RelE is the toxin of a bacterial toxin–antitoxin addiction module. The site addressed here lay where several of its strands met a short helical stretch, and the binder was a nanobody.

The target sequence was: MRVISKATLVEFWLRHPASRQALQTWFEDAHHAQWKTPQDIKLRYASASFVAANRVVFNIKGNEFRLVVAVAYRFEALYIKFVGTHAQYDAIDAATVENQP

The starting nanobody, our first lead, was: DVQLVESGGGLVQPGGSLRLSCAASGFTFSSYVMGWFRQAPGKEREFIGAIDFTGIVTYYAVSEKGRFTISRDNSKNTLYLQMNSLRPEDTAVYYCAAAKDPDASEKAEDWDYWGQGTLVTVSS

Structure prediction before any mutation:
């Protein structure tokens, strides 16, 4: 699927090197995936949470990082809405957060 | 009031090219997926393709591969359709449409707002 955008992940893991390998693995999985339903995501990422229509929260490197993604299945597109530490995630609303440019 | 206004239609010879525009007002353009449909005389309205919120990703009907390109400019609230290698069977009224749901289907009923259409005639 198209990930919009990888640059958001790269900028984060440059500030948080401990997240890099796990985020790179997530990106490669997502980029090559053909997720057509929420179940397809849940089969690959059993710990993923669905928090609003078309938003998914991924656990990255166990509980250390959170990734919030909006999914458009017909467009085969993923929209990065948030990437952060567990503490940063506790301060946002996953259903409404928007990626800051 | 929501408005979608198509322009750029007209008469063109077979093999020609045409660029359609759709000017949007009355809603947050960047929050909607945009699409193009057409309706030939005596036929049902046919989906051409759609473009996502950002303009990065497009989705086309299987029958429209390779000749038509959808783009958008969110700074101008405008949707575009570039049509190349036009054929007489492309003669139709062309409609732009907007949908809040990015998973709106190829069915016209799934689209929230519509333009009034612009006529394209491809004739020798």
């Amino acid at each position: 699927m198209r990930v919009i955008s990888k640059a958001t992940l790269v900028e984060f893991w440059l500030r948080h090197p401990a997240s890099r390998q796990a985020l790179q693995t997530w990106f490669e999985d997502a980029h090559h995936a053909q997720w057509k339903t929420p179940q397809d995501i849940k089969l690959r990422y059993a710990s993923a949470s669905f928090v609003a229509a078309n938003r998914v929260v991924f656990n990255i490197k166990g509980n250390e990082f959170r990734l919030v993604v909006a999914v458009a299945y017909r467009f085969e597109a993923l929209y990065i809405k948030f990437v952060g530490t567990h503490a940063q995630y506790d301060a946002i609303d996953a259903a409404t957060v928007e990626n800051q440019p | 009031d929501v408005q979608l206004v198509e322009s750029g239609g007209g008469l063109v010879q077979p093999g020609g090219s045409l660029r359609l525009s759709c000017a949007a007002s009355g809603f947050t353009f960047s929050s909607y997926v945009m699409g193009w449909f057409r309706q030939a005389p005596g036929k049902e309205r046919e989906f051409i393709g759609a473009i996502d919120f950002t303009g990065i990703v497009t989705y086309y009907a299987v029958s429209e591969k390779g000749r038509f390109t959808i783009s958008r400019d969110n700074s101008k609230n405008t949707l575009y359709l570039q049509m190349n290698s036009l054929r007489p069977e492309d003669t139709a009224v062309y409609y732009c449409a907007a949908a809040k749901d990015p998973d709106a289907s190829e069915k016209a009923e799934d689209w929230d707002y519509w333009g009034q259409g612009t006529l394209v005639t491809v004739s020798s």

Numbering ran sequentially along each chain, without an antibody scheme. Every structure was predicted, and every effect came from a computed assessment of the interface, with nothing measured.

At the start, the target's helical Phe75 was surrounded by the binder's Val33 from CDR1 and Ala50, Asp52, Val57 and Tyr59 from CDR2. CDR2 also reached Arg2, Ile4 and Tyr79 on the target's strands. In CDR3, Pro102 rested on target Ala72, while Asp103 hydrogen-bonded to the backbone of target Tyr73 and Arg74.

The first variant changed the binder's alanine 50 to tryptophan, aspartate 52 to isoleucine, isoleucine 56 to leucine and tyrosine 59 to alanine. Computed binding went down sharply. Three of the original residues had touched target Phe75, and Asp52 had hydrogen-bonded to target Tyr79, which isoleucine's side chain cannot do. No reliable pose emerged.

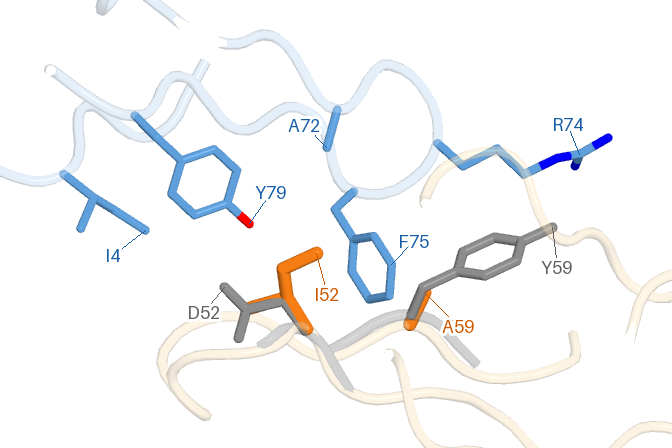
Binder aspartate 52 to isoleucine and tyrosine 59 to alanine, overlaid on the earlier pose near target Phe75 and Tyr79, with old side chains gray, new ones orange and target residues blue. In every panel, a dashed line is a polar contact in that particular model; the text follows the consensus of the predictions, so the two can differ.

Next came threonine 54 to glutamate, isoleucine 56 to valine, threonine 58 to methionine and aspartate 103 to alanine. Computed binding fell steeply, leaving the nanobody's placement uncertain. Alanine cannot reproduce Asp103's side-chain bonds to the target backbone, one plausible cause among four substitutions.

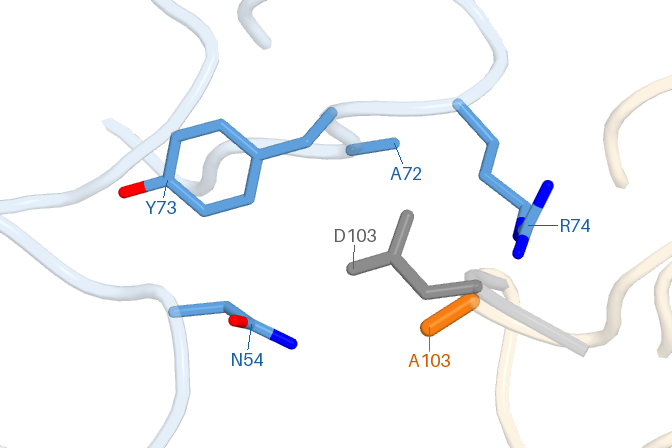
Aspartate 103 to alanine, overlaid on the earlier pose by target Tyr73 and Arg74.

With threonine 54 to serine, valine 57 to proline, alanine 99 to aspartate and aspartate 112 to asparagine, computed binding dropped heavily, and no trustworthy complex appeared. Only Val57 had made substantial contact, with target Arg2 and Phe75, and proline may have distorted the backbone there.

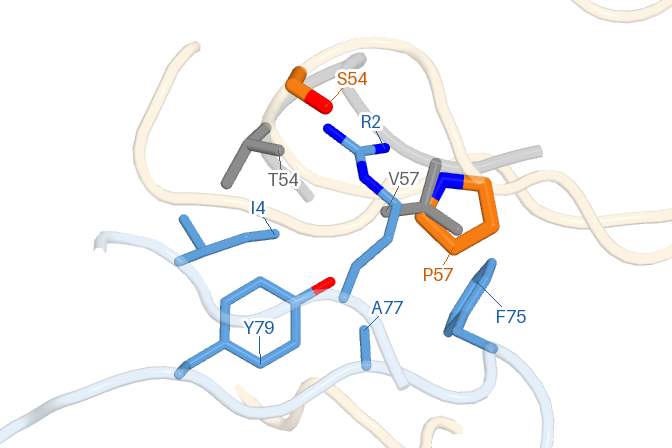
Valine 57 to proline and threonine 54 to serine, near target Arg2, Phe75 and Tyr79.

Changing isoleucine 51 to tryptophan, proline 102 to serine, aspartate 103 to leucine and serine 105 to glutamate sent computed binding far down. The pose became unreliable, perhaps because leucine, though similar to aspartate in shape, lacks the oxygens that had held the target backbone.

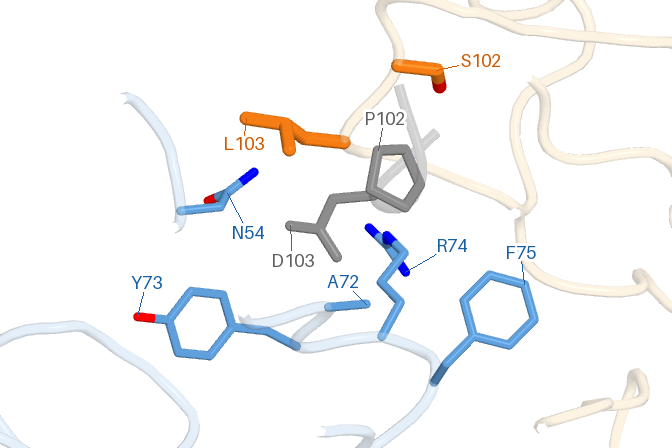
Aspartate 103 to leucine and proline 102 to serine, overlaid near target Ala72 and Arg74.

Another variant combined phenylalanine 53 to methionine, threonine 58 to isoleucine, proline 102 to phenylalanine and aspartate 103 to tyrosine. Computed binding plunged, with no dependable pose. Two adjacent aromatic rings may have overcrowded the spot where CDR3 had met target Ala72 through Arg74.

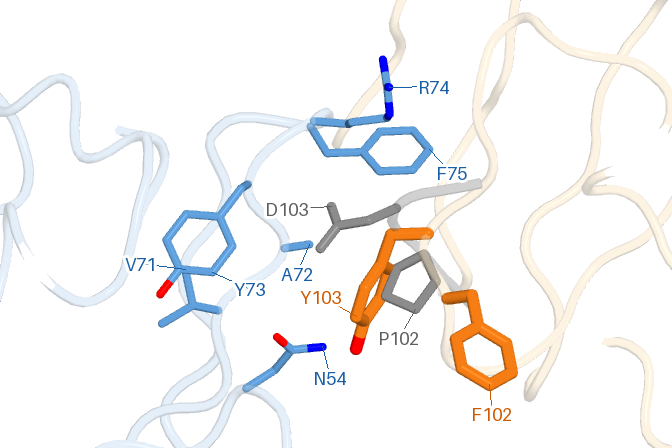
Aspartate 103 to tyrosine and proline 102 to phenylalanine, overlaid near target Ala72 and Tyr73.

Valine 57 to isoleucine with serine 105 to glutamine lowered computed binding greatly. Val57 had touched target Arg2 and Phe75, and Ser105 had only grazed target Arg74. Those contacts did not explain why such mild substitutions left the pose unresolved.

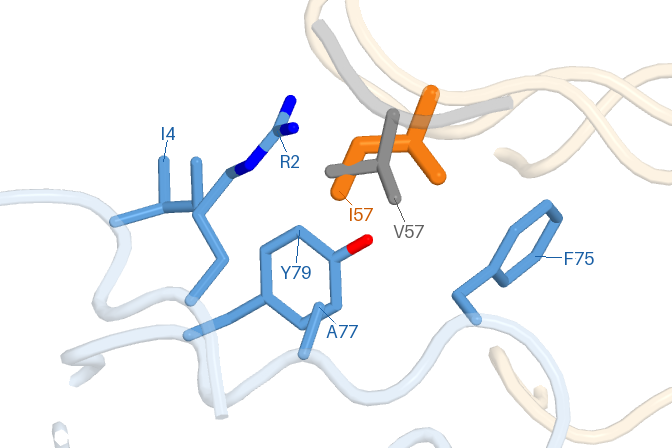
Valine 57 to isoleucine, beside target Arg2 and Phe75.

After valine 33 to isoleucine, valine 57 to alanine, alanine 99 to aspartate and alanine 104 to valine, computed binding stayed about level. Ala57 no longer reached target Arg2, and Pro102 left target Ala72. However, Val104 met target Arg74 and Phe75, and Asp52 gained a salt bridge to target Arg2. Gains and losses may have cancelled, and the starting design remained the current lead.

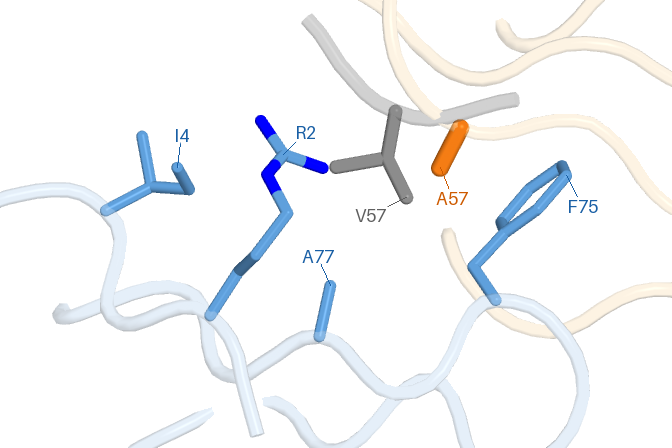
Valine 57 to alanine, near target Arg2 and Phe75.

Aspartate 52 to tyrosine and proline 102 to glutamine brought computed binding down severely. No convincing pose remained. Asp52 had fitted against target Phe75 and Tyr79, where a bulky ring may have lacked room.

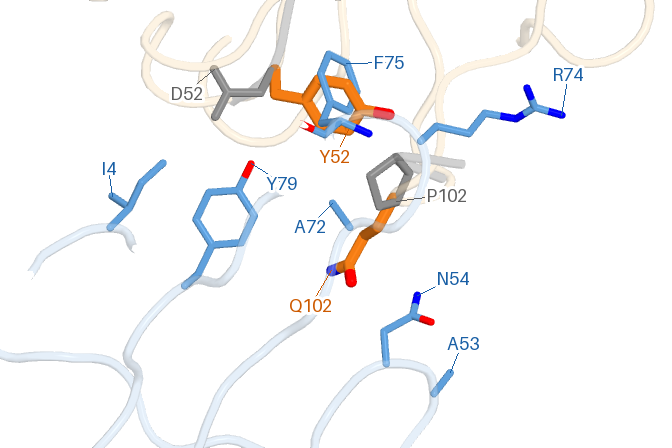
Proline 102 to glutamine and aspartate 52 to tyrosine, overlaid near target Ala72, Phe75 and Tyr79.

For valine 33 to tryptophan with proline 102 to phenylalanine, computed binding went far down and placement was uncertain. Compact side chains had rested on target Phe75 and Ala72, so crowding was again a possibility.

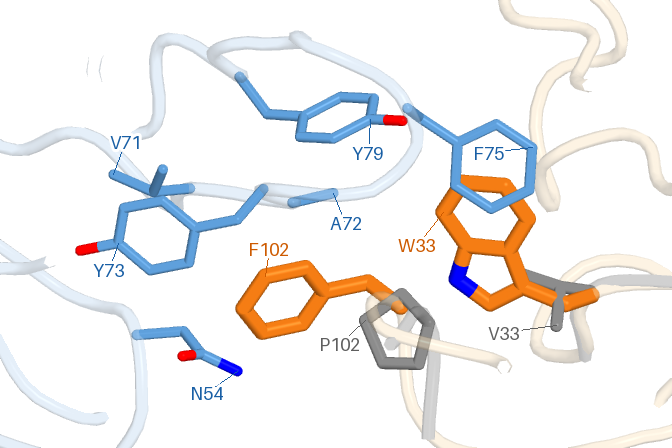
Proline 102 to phenylalanine and valine 33 to tryptophan, overlaid near target Ala72 and Phe75.

Then came aspartate 52 to tryptophan, proline 102 to valine, aspartate 103 to glutamine and alanine 104 to arginine. Computed binding fell sharply, without a credible pose. Both aspartates that had hydrogen-bonded to the target were gone, which probably contributed.

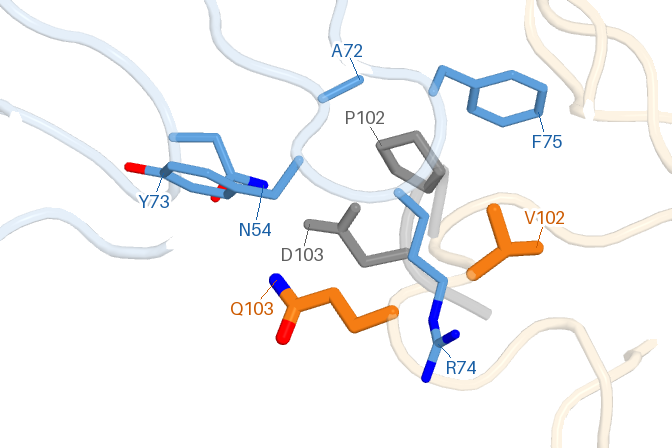
Aspartate 103 to glutamine and proline 102 to valine, overlaid near target Ala72 and Arg74.

Tyrosine 59 to asparagine with serine 105 to histidine cut computed binding drastically. The nanobody could not be placed reliably, possibly because the aromatic ring against target Phe75 had given way to a short polar side chain.

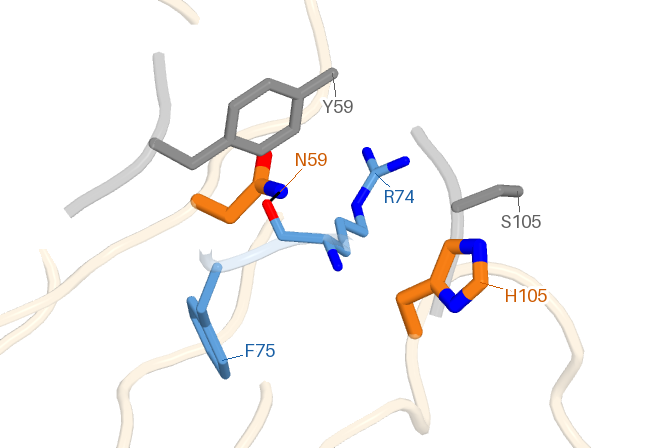
Tyrosine 59 to asparagine and serine 105 to histidine, beside target Arg74 and Phe75.

With isoleucine 56 to phenylalanine and valine 57 to isoleucine, computed binding went down. Phe56 lost the contact with target Ile4, the likelier cause, since Ile57 still touched target Arg2 and Phe75. Evidently, isoleucine 57 did not always unsettle the pose.

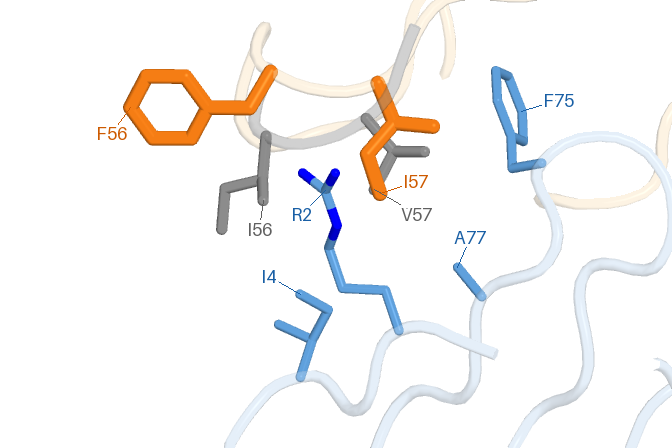
Valine 57 to isoleucine and isoleucine 56 to phenylalanine, near target Arg2, Ile4 and Phe75.

With alanine 50 to valine and valine 57 to methionine, computed binding went up, and this variant became the current lead. Val50 touched target Arg74 instead of Phe75, while Met57 kept Phe75 but lost Arg2. Elsewhere, binder Ser31 hydrogen-bonded to target Glu98, binder Phe53 reached target Lys81, and binder Val33 left Phe75, suggesting a small shift of the whole interface.

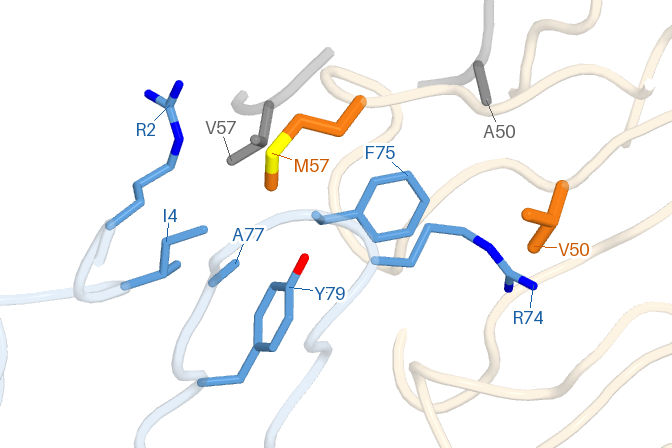
Valine 57 to methionine and alanine 50 to valine, near target Arg74 and Phe75.

On that background, returning valine 50 to alanine and changing proline 102 to isoleucine raised computed binding. Ala50 and Val33 regained target Phe75, although the Glu98 and Lys81 contacts disappeared. Pro102 had by then touched target Ala70, Ala72 and Tyr79; Ile102 exchanged Ala72 for the target's loop residue Asn54. Its branched side chain may have suited this largely nonpolar patch. Both substitutions were carried forward.

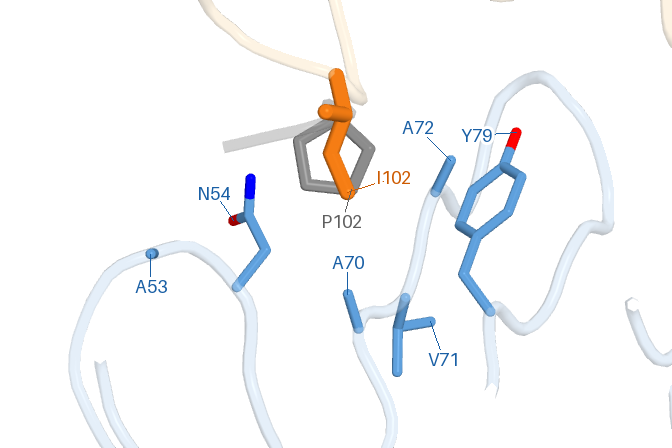
Proline 102 to isoleucine, among target Asn54, Ala70 and Tyr79.

The next variant joined serine 31 to threonine, phenylalanine 53 to tyrosine, methionine 57 to valine and alanine 99 to serine. Computed binding rose, making it the current lead. Tyr53 kept a ring against target Tyr79 and added a hydrogen bond to target Lys81. That was a likely contributor, though never tested alone: Val57 touched the same residues as its predecessor, and positions 31 and 99 made no lasting contact.

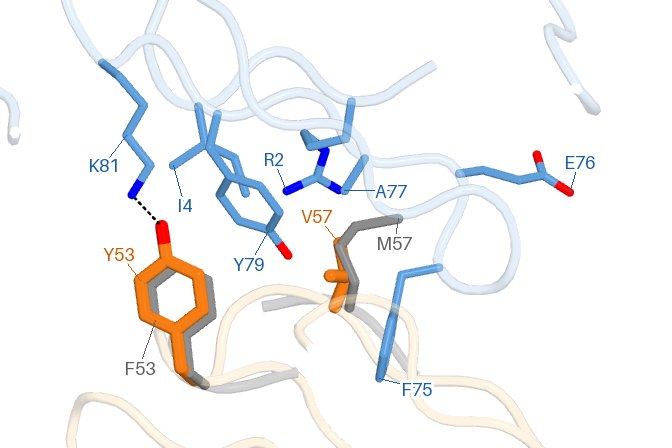
Methionine 57 to valine and phenylalanine 53 to tyrosine, near target Phe75, Tyr79 and Lys81.

Tyrosine 59 to histidine with aspartate 103 to threonine drove computed binding far down. His59 still touched target Arg74 and Phe75. In the current lead, Asp103 lay against target Ala72 through Arg74, bonded to the backbone and formed a salt bridge with Arg74. Thr103 kept only its own backbone's hydrogen bond, probably accounting for much of the drop.

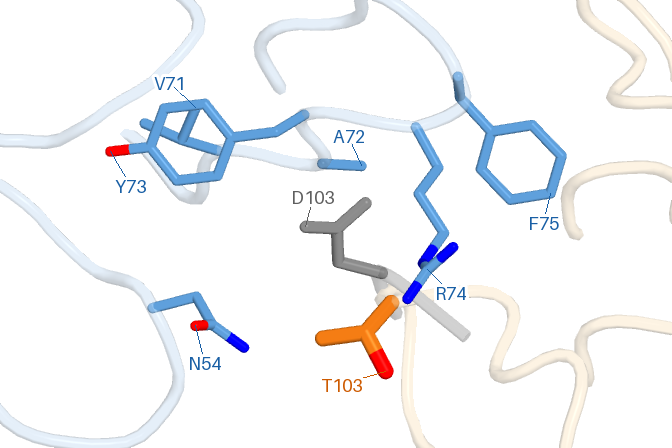
Aspartate 103 to threonine, beside target Tyr73 and Arg74.

Tyrosine 53 to phenylalanine and aspartate 103 to glycine produced a large fall in computed binding. Phe53 stayed against target Tyr79 without the bond to Lys81, and Gly103 merely brushed target Arg74. Both polar losses may have mattered.

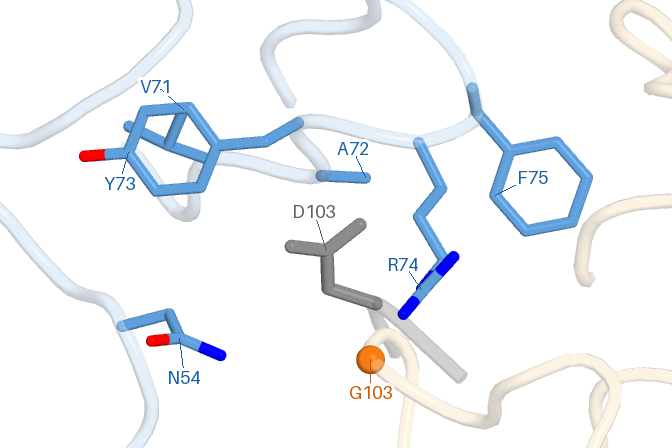
Aspartate 103 to glycine, near target Tyr73 and Arg74.

After valine 33 to isoleucine, tyrosine 53 to phenylalanine, aspartate 103 to glutamate and alanine 104 to serine, computed binding dropped steeply. Glu103 kept the charge yet lost the salt bridge and a hydrogen bond to target Arg74, suggesting that length mattered too. Phe53 also lost steady contact, so the cause was not isolated.

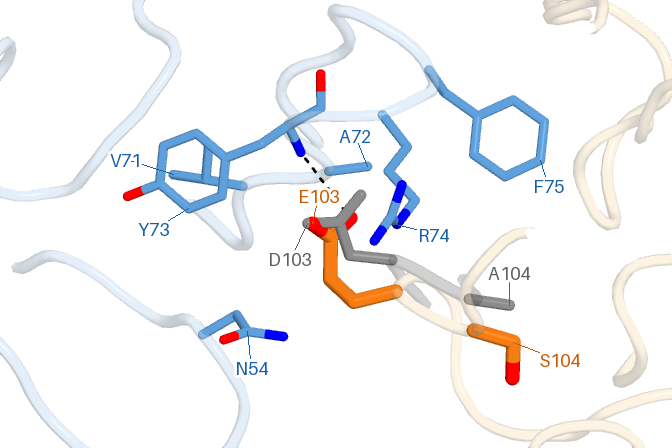
Aspartate 103 to glutamate and alanine 104 to serine, near target Tyr73 and Arg74.

Tyrosine 53 to methionine with valine 57 to tyrosine sent computed binding sharply down. Met53 touched target Tyr79 but made no bond to Lys81. Tyr57 reached target Ile4 while binder Ile56 lost it, perhaps displaced by the larger ring.

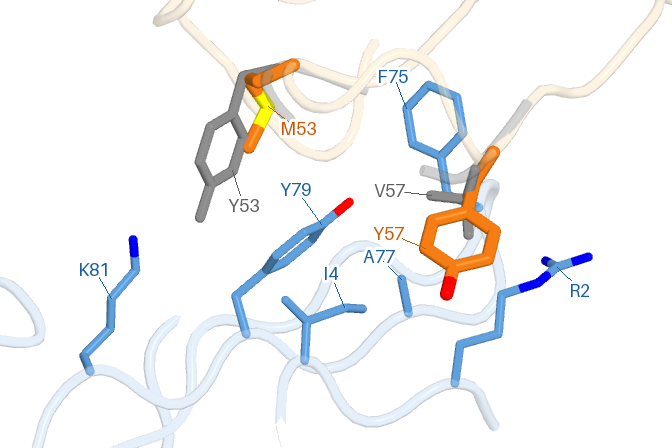
Valine 57 to tyrosine and tyrosine 53 to methionine, near target Ile4, Tyr79 and Lys81.

The best design overall therefore differed from the start by serine 31 to threonine, phenylalanine 53 to tyrosine, alanine 99 to serine and proline 102 to isoleucine. Its computed binding was far higher, and its interface was confidently predicted.

Its sequence was: DVQLVESGGGLVQPGGSLRLSCAASGFTFSTYVMGWFRQAPGKEREFIGAIDYTGIVTYYAVSEKGRFTISRDNSKNTLYLQMNSLRPEDTAVYYCAASKDIDASEKAEDWDYWGQGTLVTVSS

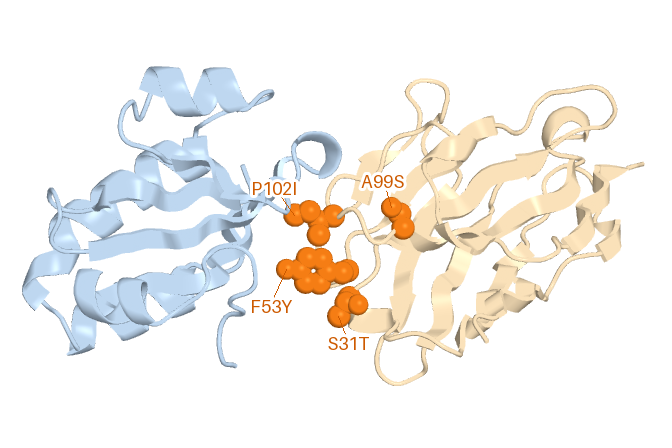
The final complex, with the target pale blue, the binder pale orange and side chains differing from the start as orange spheres.

The predictions favored a binder that enclosed target Phe75 with compact side chains at 33, 50 and 57 and tyrosine at 59, while Ile56 covered target Arg2 and Ile4. Around target Tyr79, they favored Asp52 for hydrogen bonding, branched Ile102 for packing, and Tyr53, which also reached target Lys81. At 103 they favored aspartate, a short acid able to engage both the target backbone and Arg74. Every variant replacing it fared far worse, although each carried other substitutions. With that same caution, the predictions argued against large aromatics at binder positions 33, 50, 52, 56, 57 and 102, proline at 57, and replacing Tyr59 or Ser105.